# Side-chain changes in a minibinder against a DUF2190 family protein

The target was a DUF2190 family protein from Rhodospirillales.

Target sequence: MRNCIRPDARSIPMLVPYAGGILSGQGMLVGAFFGVAASDAAQNASVECETRGEFELTKEPALAITQGARVFWDNTNRRITTTATGNYQVGLCTVAALAADATVRVMLARVPASGA

Starting minibinder sequence: NSEEEVLRSYSKAGLIKRIRKSISRIMRKLRRYRRRMRRARKAGDEQTFNMVFSNFMLQMKNLMIYLRLLIKALLA

The predicted pose of the binder on its target:
Amino acid sequence: MRNCIRPDARSIPMLVPYAGGILSGQGMLVGAFFGVAASDAAQNASVECETRGEFELTKEPALAITQGARVFWDNTNRRITTTATGNYQVGLCTVAALAADATVRVMLARVPASGA
Amino acid sequence: NSEEEVLRSYSKAGLIKRIRKSISRIMRKLRRYRRRMRRARKAGDEQTFNMVFSNFMLQMKNLMIYLRLLIKALLA
Repeated sequence: MRNCIRPDARSIPMLVPYAGGILSGQGMLVGAFFGVAASDAAQNASVECETRGEFELTKEPALAITQGARVFWDNTNRRITTTATGNYQVGLCTVAALAADATVRVMLARVPASGA
Repeated sequence: NSEEEVLRSYSKAGLIKRIRKSISRIMRKLRRYRRRMRRARKAGDEQTFNMVFSNFMLQMKNLMIYLRLLIKALLA
């Protein structure tokens, strides 16, 4: 197909928006576009980001999340939450996380949806 | 009330074990960041140092939350 750039679009280059840059394995949001950085990059540098798959991401402290729950990205604190308002849904929780857990396992959605 | 509800939802020993596991995970990450900052400083790589330092501070914030949870669980 002549106009196909990336047949599966599993990884996409994204410009790092954060003043402190990004480290490999961290979630990153640009507009409504969410991915997990594959390497380290400074602000305004391009980094390949995984847009699919299951990732272990930082979770909002003291928040229990059940299997199958919709999860959202709190871009201010750069962590997974269940608070929909003001955040994009980035996937589903695949393994229940206890309130005391520091991380949660998330299967990424192909297209993040605005919360509400 | 929500922190106390979390504490009541688990056995005391089970809760402490989970909190300590989370703290250990964060501490390992902080130690890796300290090593990276030290190497960046030695190499004169100010951009890398600042980038890692920003992320170190984010993780320190998380650590403090979990240390507070641990203290509450031990005193309960």

All structures and outcomes described here were predicted by computation, and none was measured in an experiment.

## I to V at position 19, V to Y at position 52

In the starting binder, the first baseline, I19 on helix 2 grazed target A100, and V52 on helix 3 had no steady partner. With both changes, predicted affinity increased, and the variant became the baseline. V19 still only grazed the target, whereas Y52 packed against target L23 and hydrogen-bonded to target D40, which lost its salt bridge to binder R36. Binder N62 also gained contacts. Tyrosine's longer reach may have helped, although neither change was tried alone.

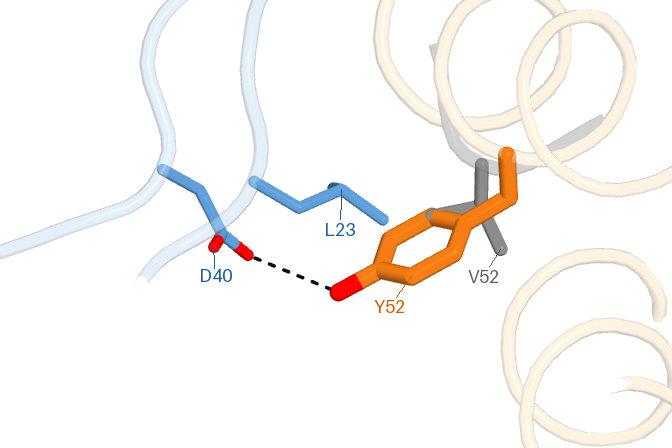
V to Y at position 52, with the old side chain in gray, the new one in orange, and target L23 and D40 in blue. Throughout, dashed lines are the polar contacts of just the one model drawn; the discussion ignores those that don't recur across predictions.

## Y to A at position 33, N to F at 62, Y to R at 66

Binder Y33 lay against target L23, and N62 met target P61 and R79. Y66 covered target P61, A100 and D101 and hydrogen-bonded to the D101 backbone. The calculation strongly disfavored this variant. It gave no reliable binding pose, so the loss of aromatic packing was only a possible cause.

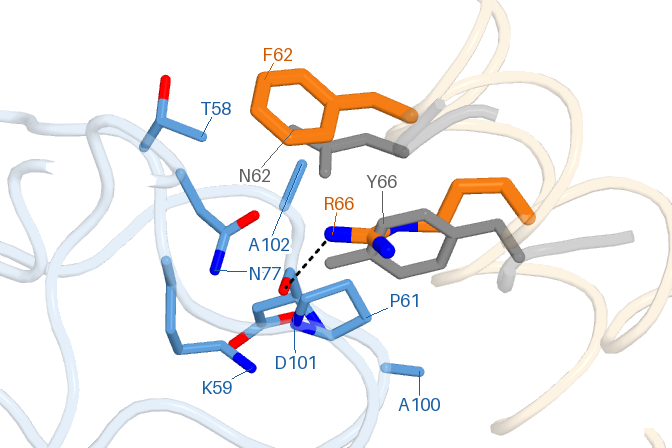
Y to R at position 66 and N to F at 62, near target P61, A100 and D101.

## R to N at position 25, S to N at 54, I to Y at 65

On helix 2, R25 formed a salt bridge with target E56; on helix 3, S54 brushed target G20 and I65 rested on target P61. The variant ranked far worse and could not be placed with confidence. Removing the charge opposite E56 may have contributed.

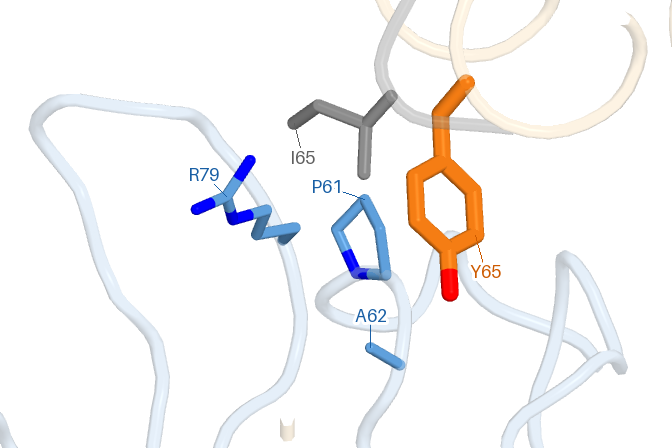
I to Y at position 65, with target P61, A62 and R79.

## K to R at position 61, I to T at 65

Binder K61 hydrogen-bonded to target N77, one helical turn from where I65 met target P61. Predicted affinity was essentially unchanged, and the baseline stayed. Both contacts survived, presumably because arginine also donates hydrogen bonds and threonine keeps a branched shape with a methyl group.

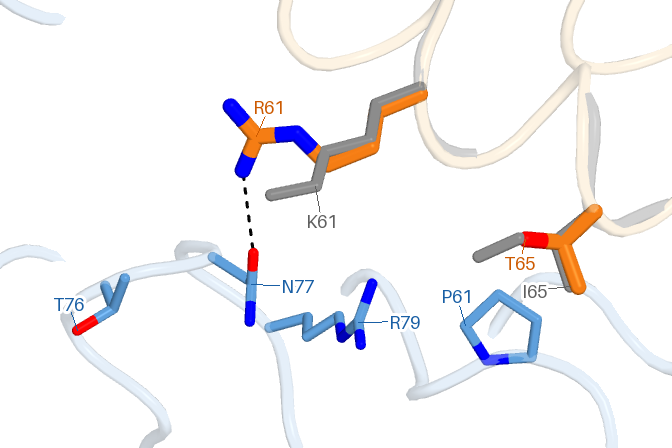
K to R at position 61 and I to T at 65, beside target P61 and N77.

## R to T at position 18, S to N at 22, I to V at 65

Binder R18 packed against target L98 and A100 and paired with target D101. S22 hydrogen-bonded to the backbone of target A100 and A102, and I65 touched target P61. This variant came out far behind in the prediction. T18 lost the salt bridge, V65 kept its contact, and N22 retained the backbone bonds while also pressing on target D101. A larger residue may have fitted poorly against that loop, but the contacts did not single out a cause.

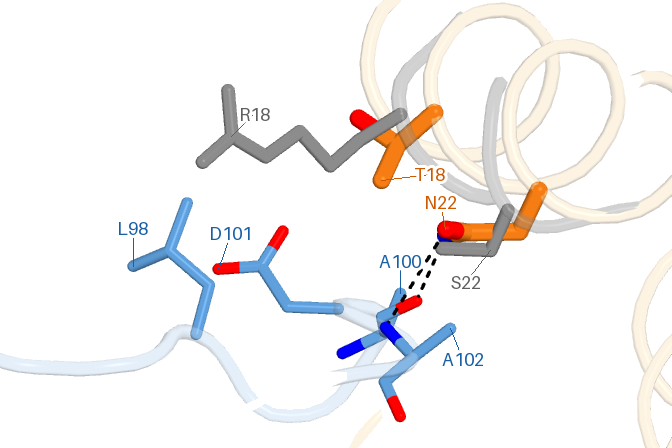
S to N at position 22 and R to T at 18, with target L98, A100, D101 and A102.

## Y to A at position 52, I to Q at 65

Binder Y52 engaged target L23 and D40, while I65 sat on target P61. Predicted affinity decreased sharply. A52 made no lasting contact, Q65 moved to target A100, and binder L58, K61 and N62 lost contacts. The spread of these losses suggested that helix 3 had shifted on the target.

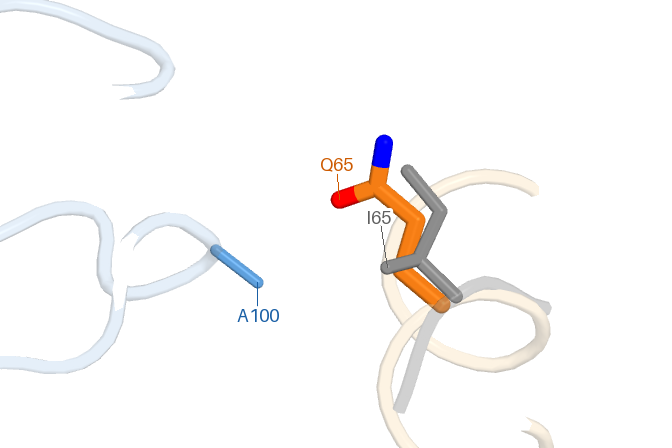
I to Q at position 65 near target A100, with the old binder laid onto the new pose.

## M to Q at position 51, K to R at 61, Y to R at 66

On helix 3, M51 nestled against target G21, A41 and A42, K61 bonded to target N77, and Y66 spanned target P61, A100 and D101. The variant ranked far worse, with no dependable pose. Because R61 had been tolerated earlier, the polar replacements at 51 and 66 were the likelier causes.

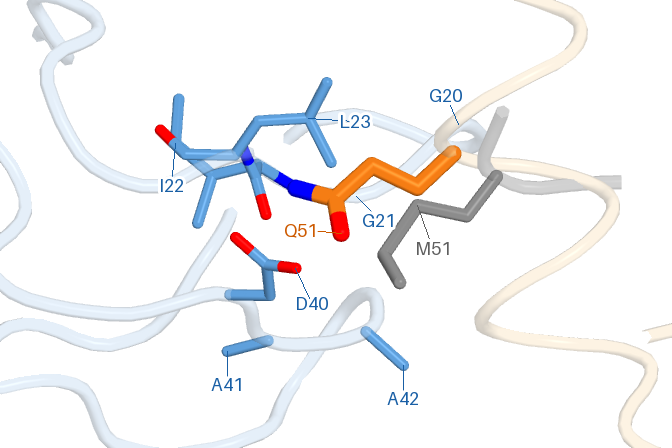
M to Q at position 51 near target G21, A41 and A42, with the variant laid onto the earlier pose.

## K to H at position 29, M to Q at 51

K29 on helix 2 only skimmed target T58, whereas M51 packed against target G21, A41 and A42. The pair was strongly disfavored by the calculation, which left the binder's placement uncertain. Glutamine's amide probably suited those small nonpolar residues less well than methionine did, though H29 could not be excluded as a cause.

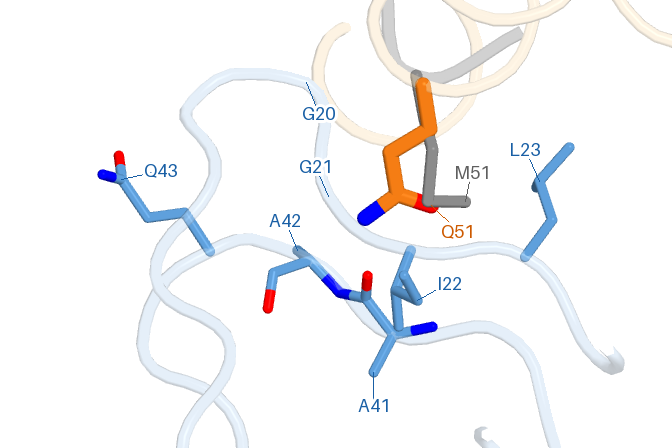
M to Q at position 51, with the variant laid onto the earlier pose beside target G21, A41 and A42.

## V to A at position 6, R to G at 18, L to Y at 74

Neither V6 on helix 1 nor L74 on helix 3 held a steady contact, while R18 engaged target L98, A100 and D101. The variant came out ahead in the prediction, and all three changes entered the baseline. G18 gave up the salt bridge, A6 lightly touched target A62 and A99, and Y74 stayed off the target. Binder S2 and Y10 gained packing on target A62 and A99, respectively. Smaller side chains may have let the binder's N-terminal region settle closer.

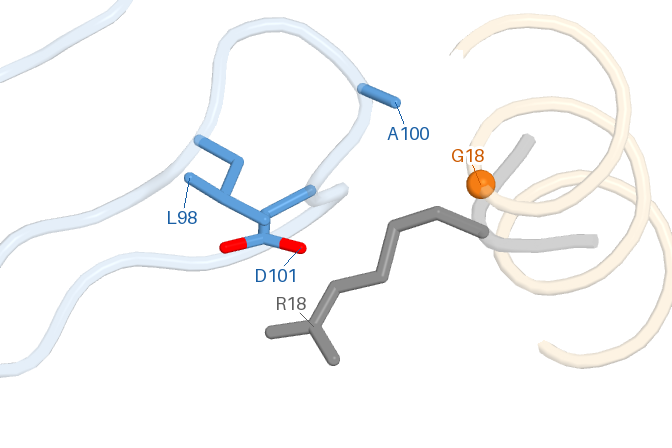
R to G at position 18, with target L98, A100 and D101.

## Y to E at position 10, S to E at 22, R to K at 25

Y10, in a binder loop, lay on target L98 and A99 and bonded to the A99 backbone. S22 bonded to the backbone of target A100 and A102, and R25 paired with target E56. Predicted affinity fell steeply. E10 kept only the backbone bond, K25 lost the salt bridge, and E22 brought a negative charge close to target D101. Repulsion and the lost pairing probably both contributed.

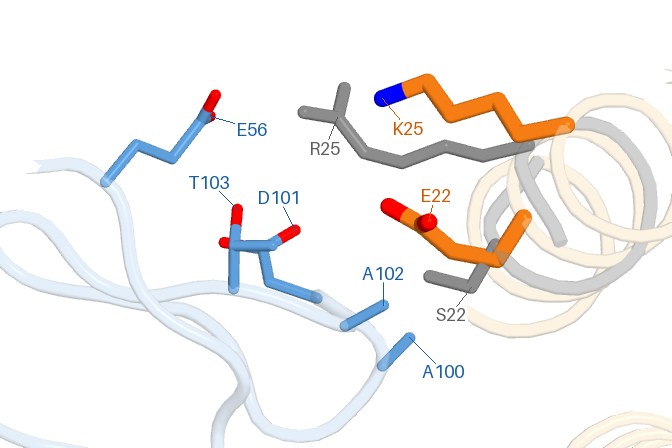
S to E at position 22 and R to K at 25, with target E56, D101 and A102.

## L to P at position 15, R to N at 25

On helix 2, L15 made glancing contact with target A100, and R25 bridged to target E56. The variant finished far behind the baseline in the prediction. Neither new residue held a contact. Asparagine lacks arginine's reach and charge, and proline may also have disturbed the helix.

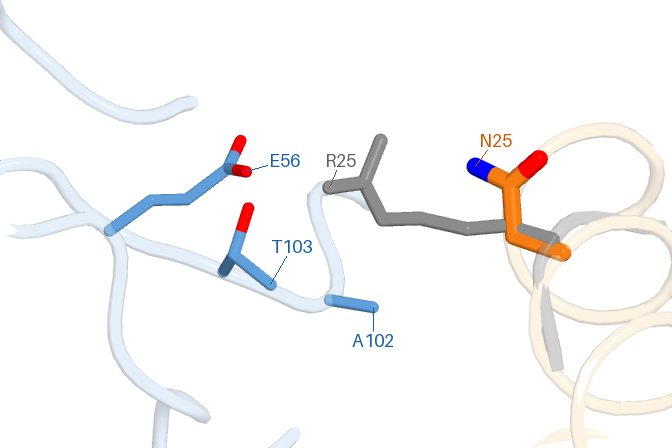
R to N at position 25, with target E56, A102 and T103.

## Y to N at position 10, L to H at 58

Binder Y10 contacted target L98 and A99, and L58 leaned on target R78. The variant ranked about level and was not adopted. N10 left the target, and H58 merely brushed target N77. The contacts did not explain why these losses cost so little.

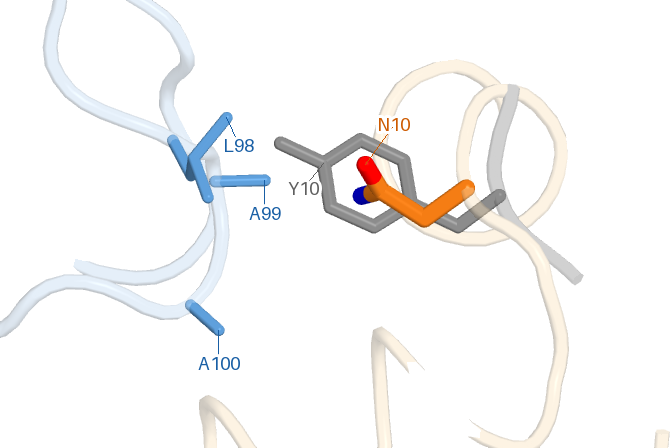
Y to N at position 10, with target L98, A99 and A100.

## A to S at position 6, Y to T at 66

Binder A6 grazed target A62 and A99, while Y66 packed against target P61 and bonded to the target D101 backbone. Predicted affinity decreased. S6 had no steady partner, T66 scarcely reached P61, and binder S2 and Y10 lost contacts. Threonine was plausibly too short to replace the ring.

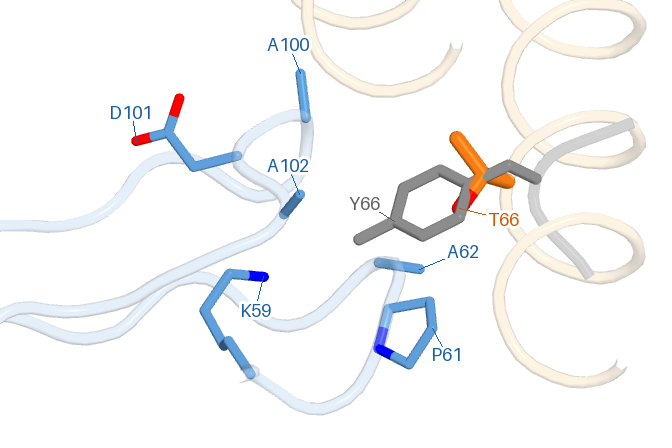
Y to T at position 66, near target P61 and D101.

## Y to V at position 52, S to A at 54, N to T at 62

Binder Y52 met target L23 and D40, S54 lay on target G20, and N62 now only skimmed target T58, P61 and R79. The calculation showed no clear preference, so the baseline remained. V52 and T62 lacked steady contacts, and A54 just reached G20. Binder R36 regained its salt bridge with target D40, perhaps compensating for the tyrosine.

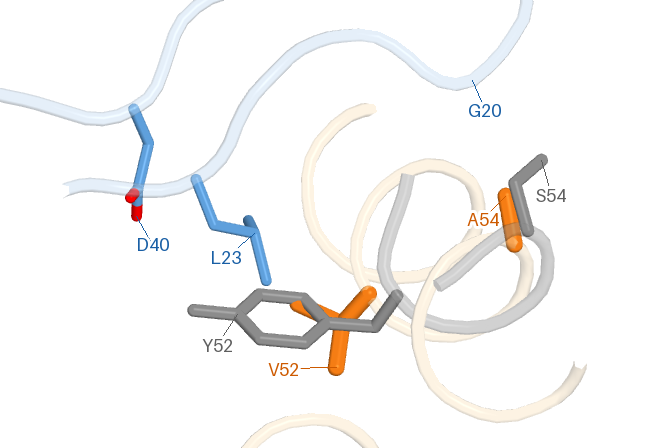
Y to V at position 52 and S to A at 54, with target G20, L23 and D40.

## A to Y at position 6, Y to M at 66

Binder A6 sat at the edge of target A62 and A99, and Y66 engaged target P61 and D101. Predicted affinity hardly moved, and neither change was kept. Y6 made no stable contact, while M66 lost the backbone bond but packed against target P61 and A100. Nonpolar bulk at 66 thus appeared more important than the hydrogen bond.

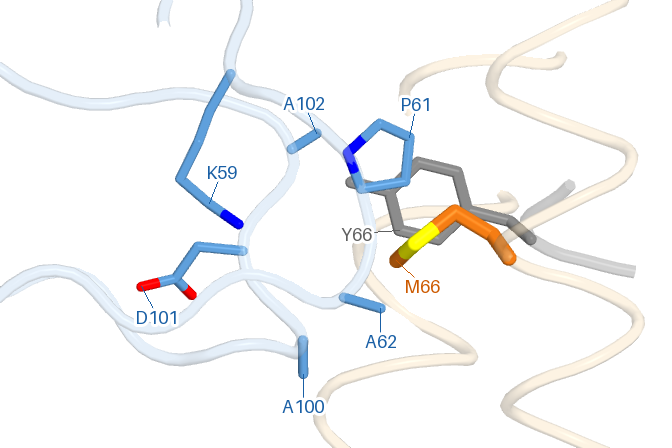
Y to M at position 66, with target P61, A100 and D101.

## Y to M at position 10, Y to W at 33

Binder Y10 rested on target L98 and A99, and Y33, on helix 2, on target L23. This variant ranked worse. M10 only brushed A99, while W33 still packed against L23. Since losing Y10's contacts had been tolerated before, the bulkier tryptophan may have been responsible, but the contacts left this unresolved.

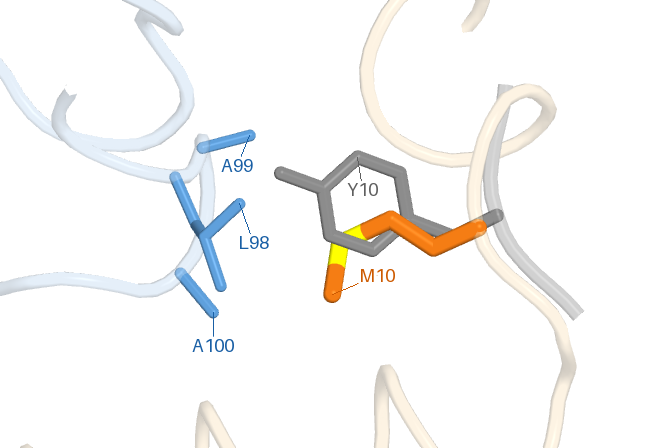
Y to M at position 10, with target L98, A99 and A100.

## N to L at position 62, I to E at 65

On helix 3, N62 lightly touched target T58, P61 and R79, and I65 packed against target P61. The variant was favored by the calculation and became the baseline. Both L62 and E65 packed against P61, and E65 added a salt bridge with target R79. The pair probably suited this patch by covering the nonpolar proline ring and matching the nearby positive charge.

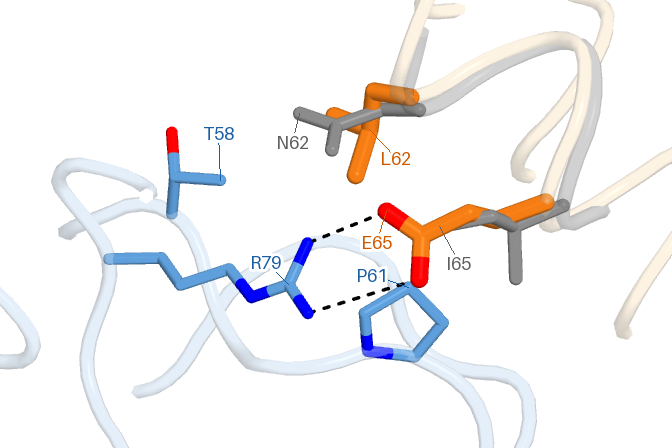
N to L at position 62 and I to E at 65, with target T58, P61 and R79.

## The resulting design and what the predictions favored

This last variant was the best overall and ranked far better than the start. It carried V19 and Y52, then A6, G18 and Y74, and finally L62 and E65.

Final sequence: NSEEEALRSYSKAGLIKGVRKSISRIMRKLRRYRRRMRRARKAGDEQTFNMYFSNFMLQMKLLMEYLRLLIKAYLA

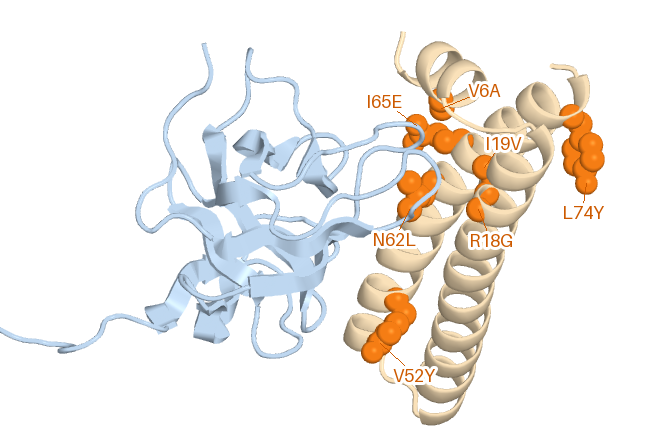
The whole final complex, with the target in pale blue, the binder in pale orange, and side chains that differ from the start as orange spheres.

On helix 2, the predictions favored a small hydrogen-bonding serine at 22 against the backbone of target A100 and A102, arginine at 25 opposite target E56, and tyrosine at 33 on target L23. On helix 3, they favored methionine at 51 against target A41 and A42, a large side chain such as tyrosine or methionine at 66 on target P61, and leucine at 62 with glutamate at 65 around target P61 and R79. Binder Y52 and the unchanged N55 added packing on target L23 and hydrogen bonds, although Y52, like Y10 and L58, could be replaced in some combinations. Small residues at 6 and 18 accompanied a gain.

The disfavored variants suggested avoiding larger or acidic residues at 22, shorter ones at 25, glutamine at 51, and short or charged ones at 66. Because every variant combined changes, each of these preferences remained an inference.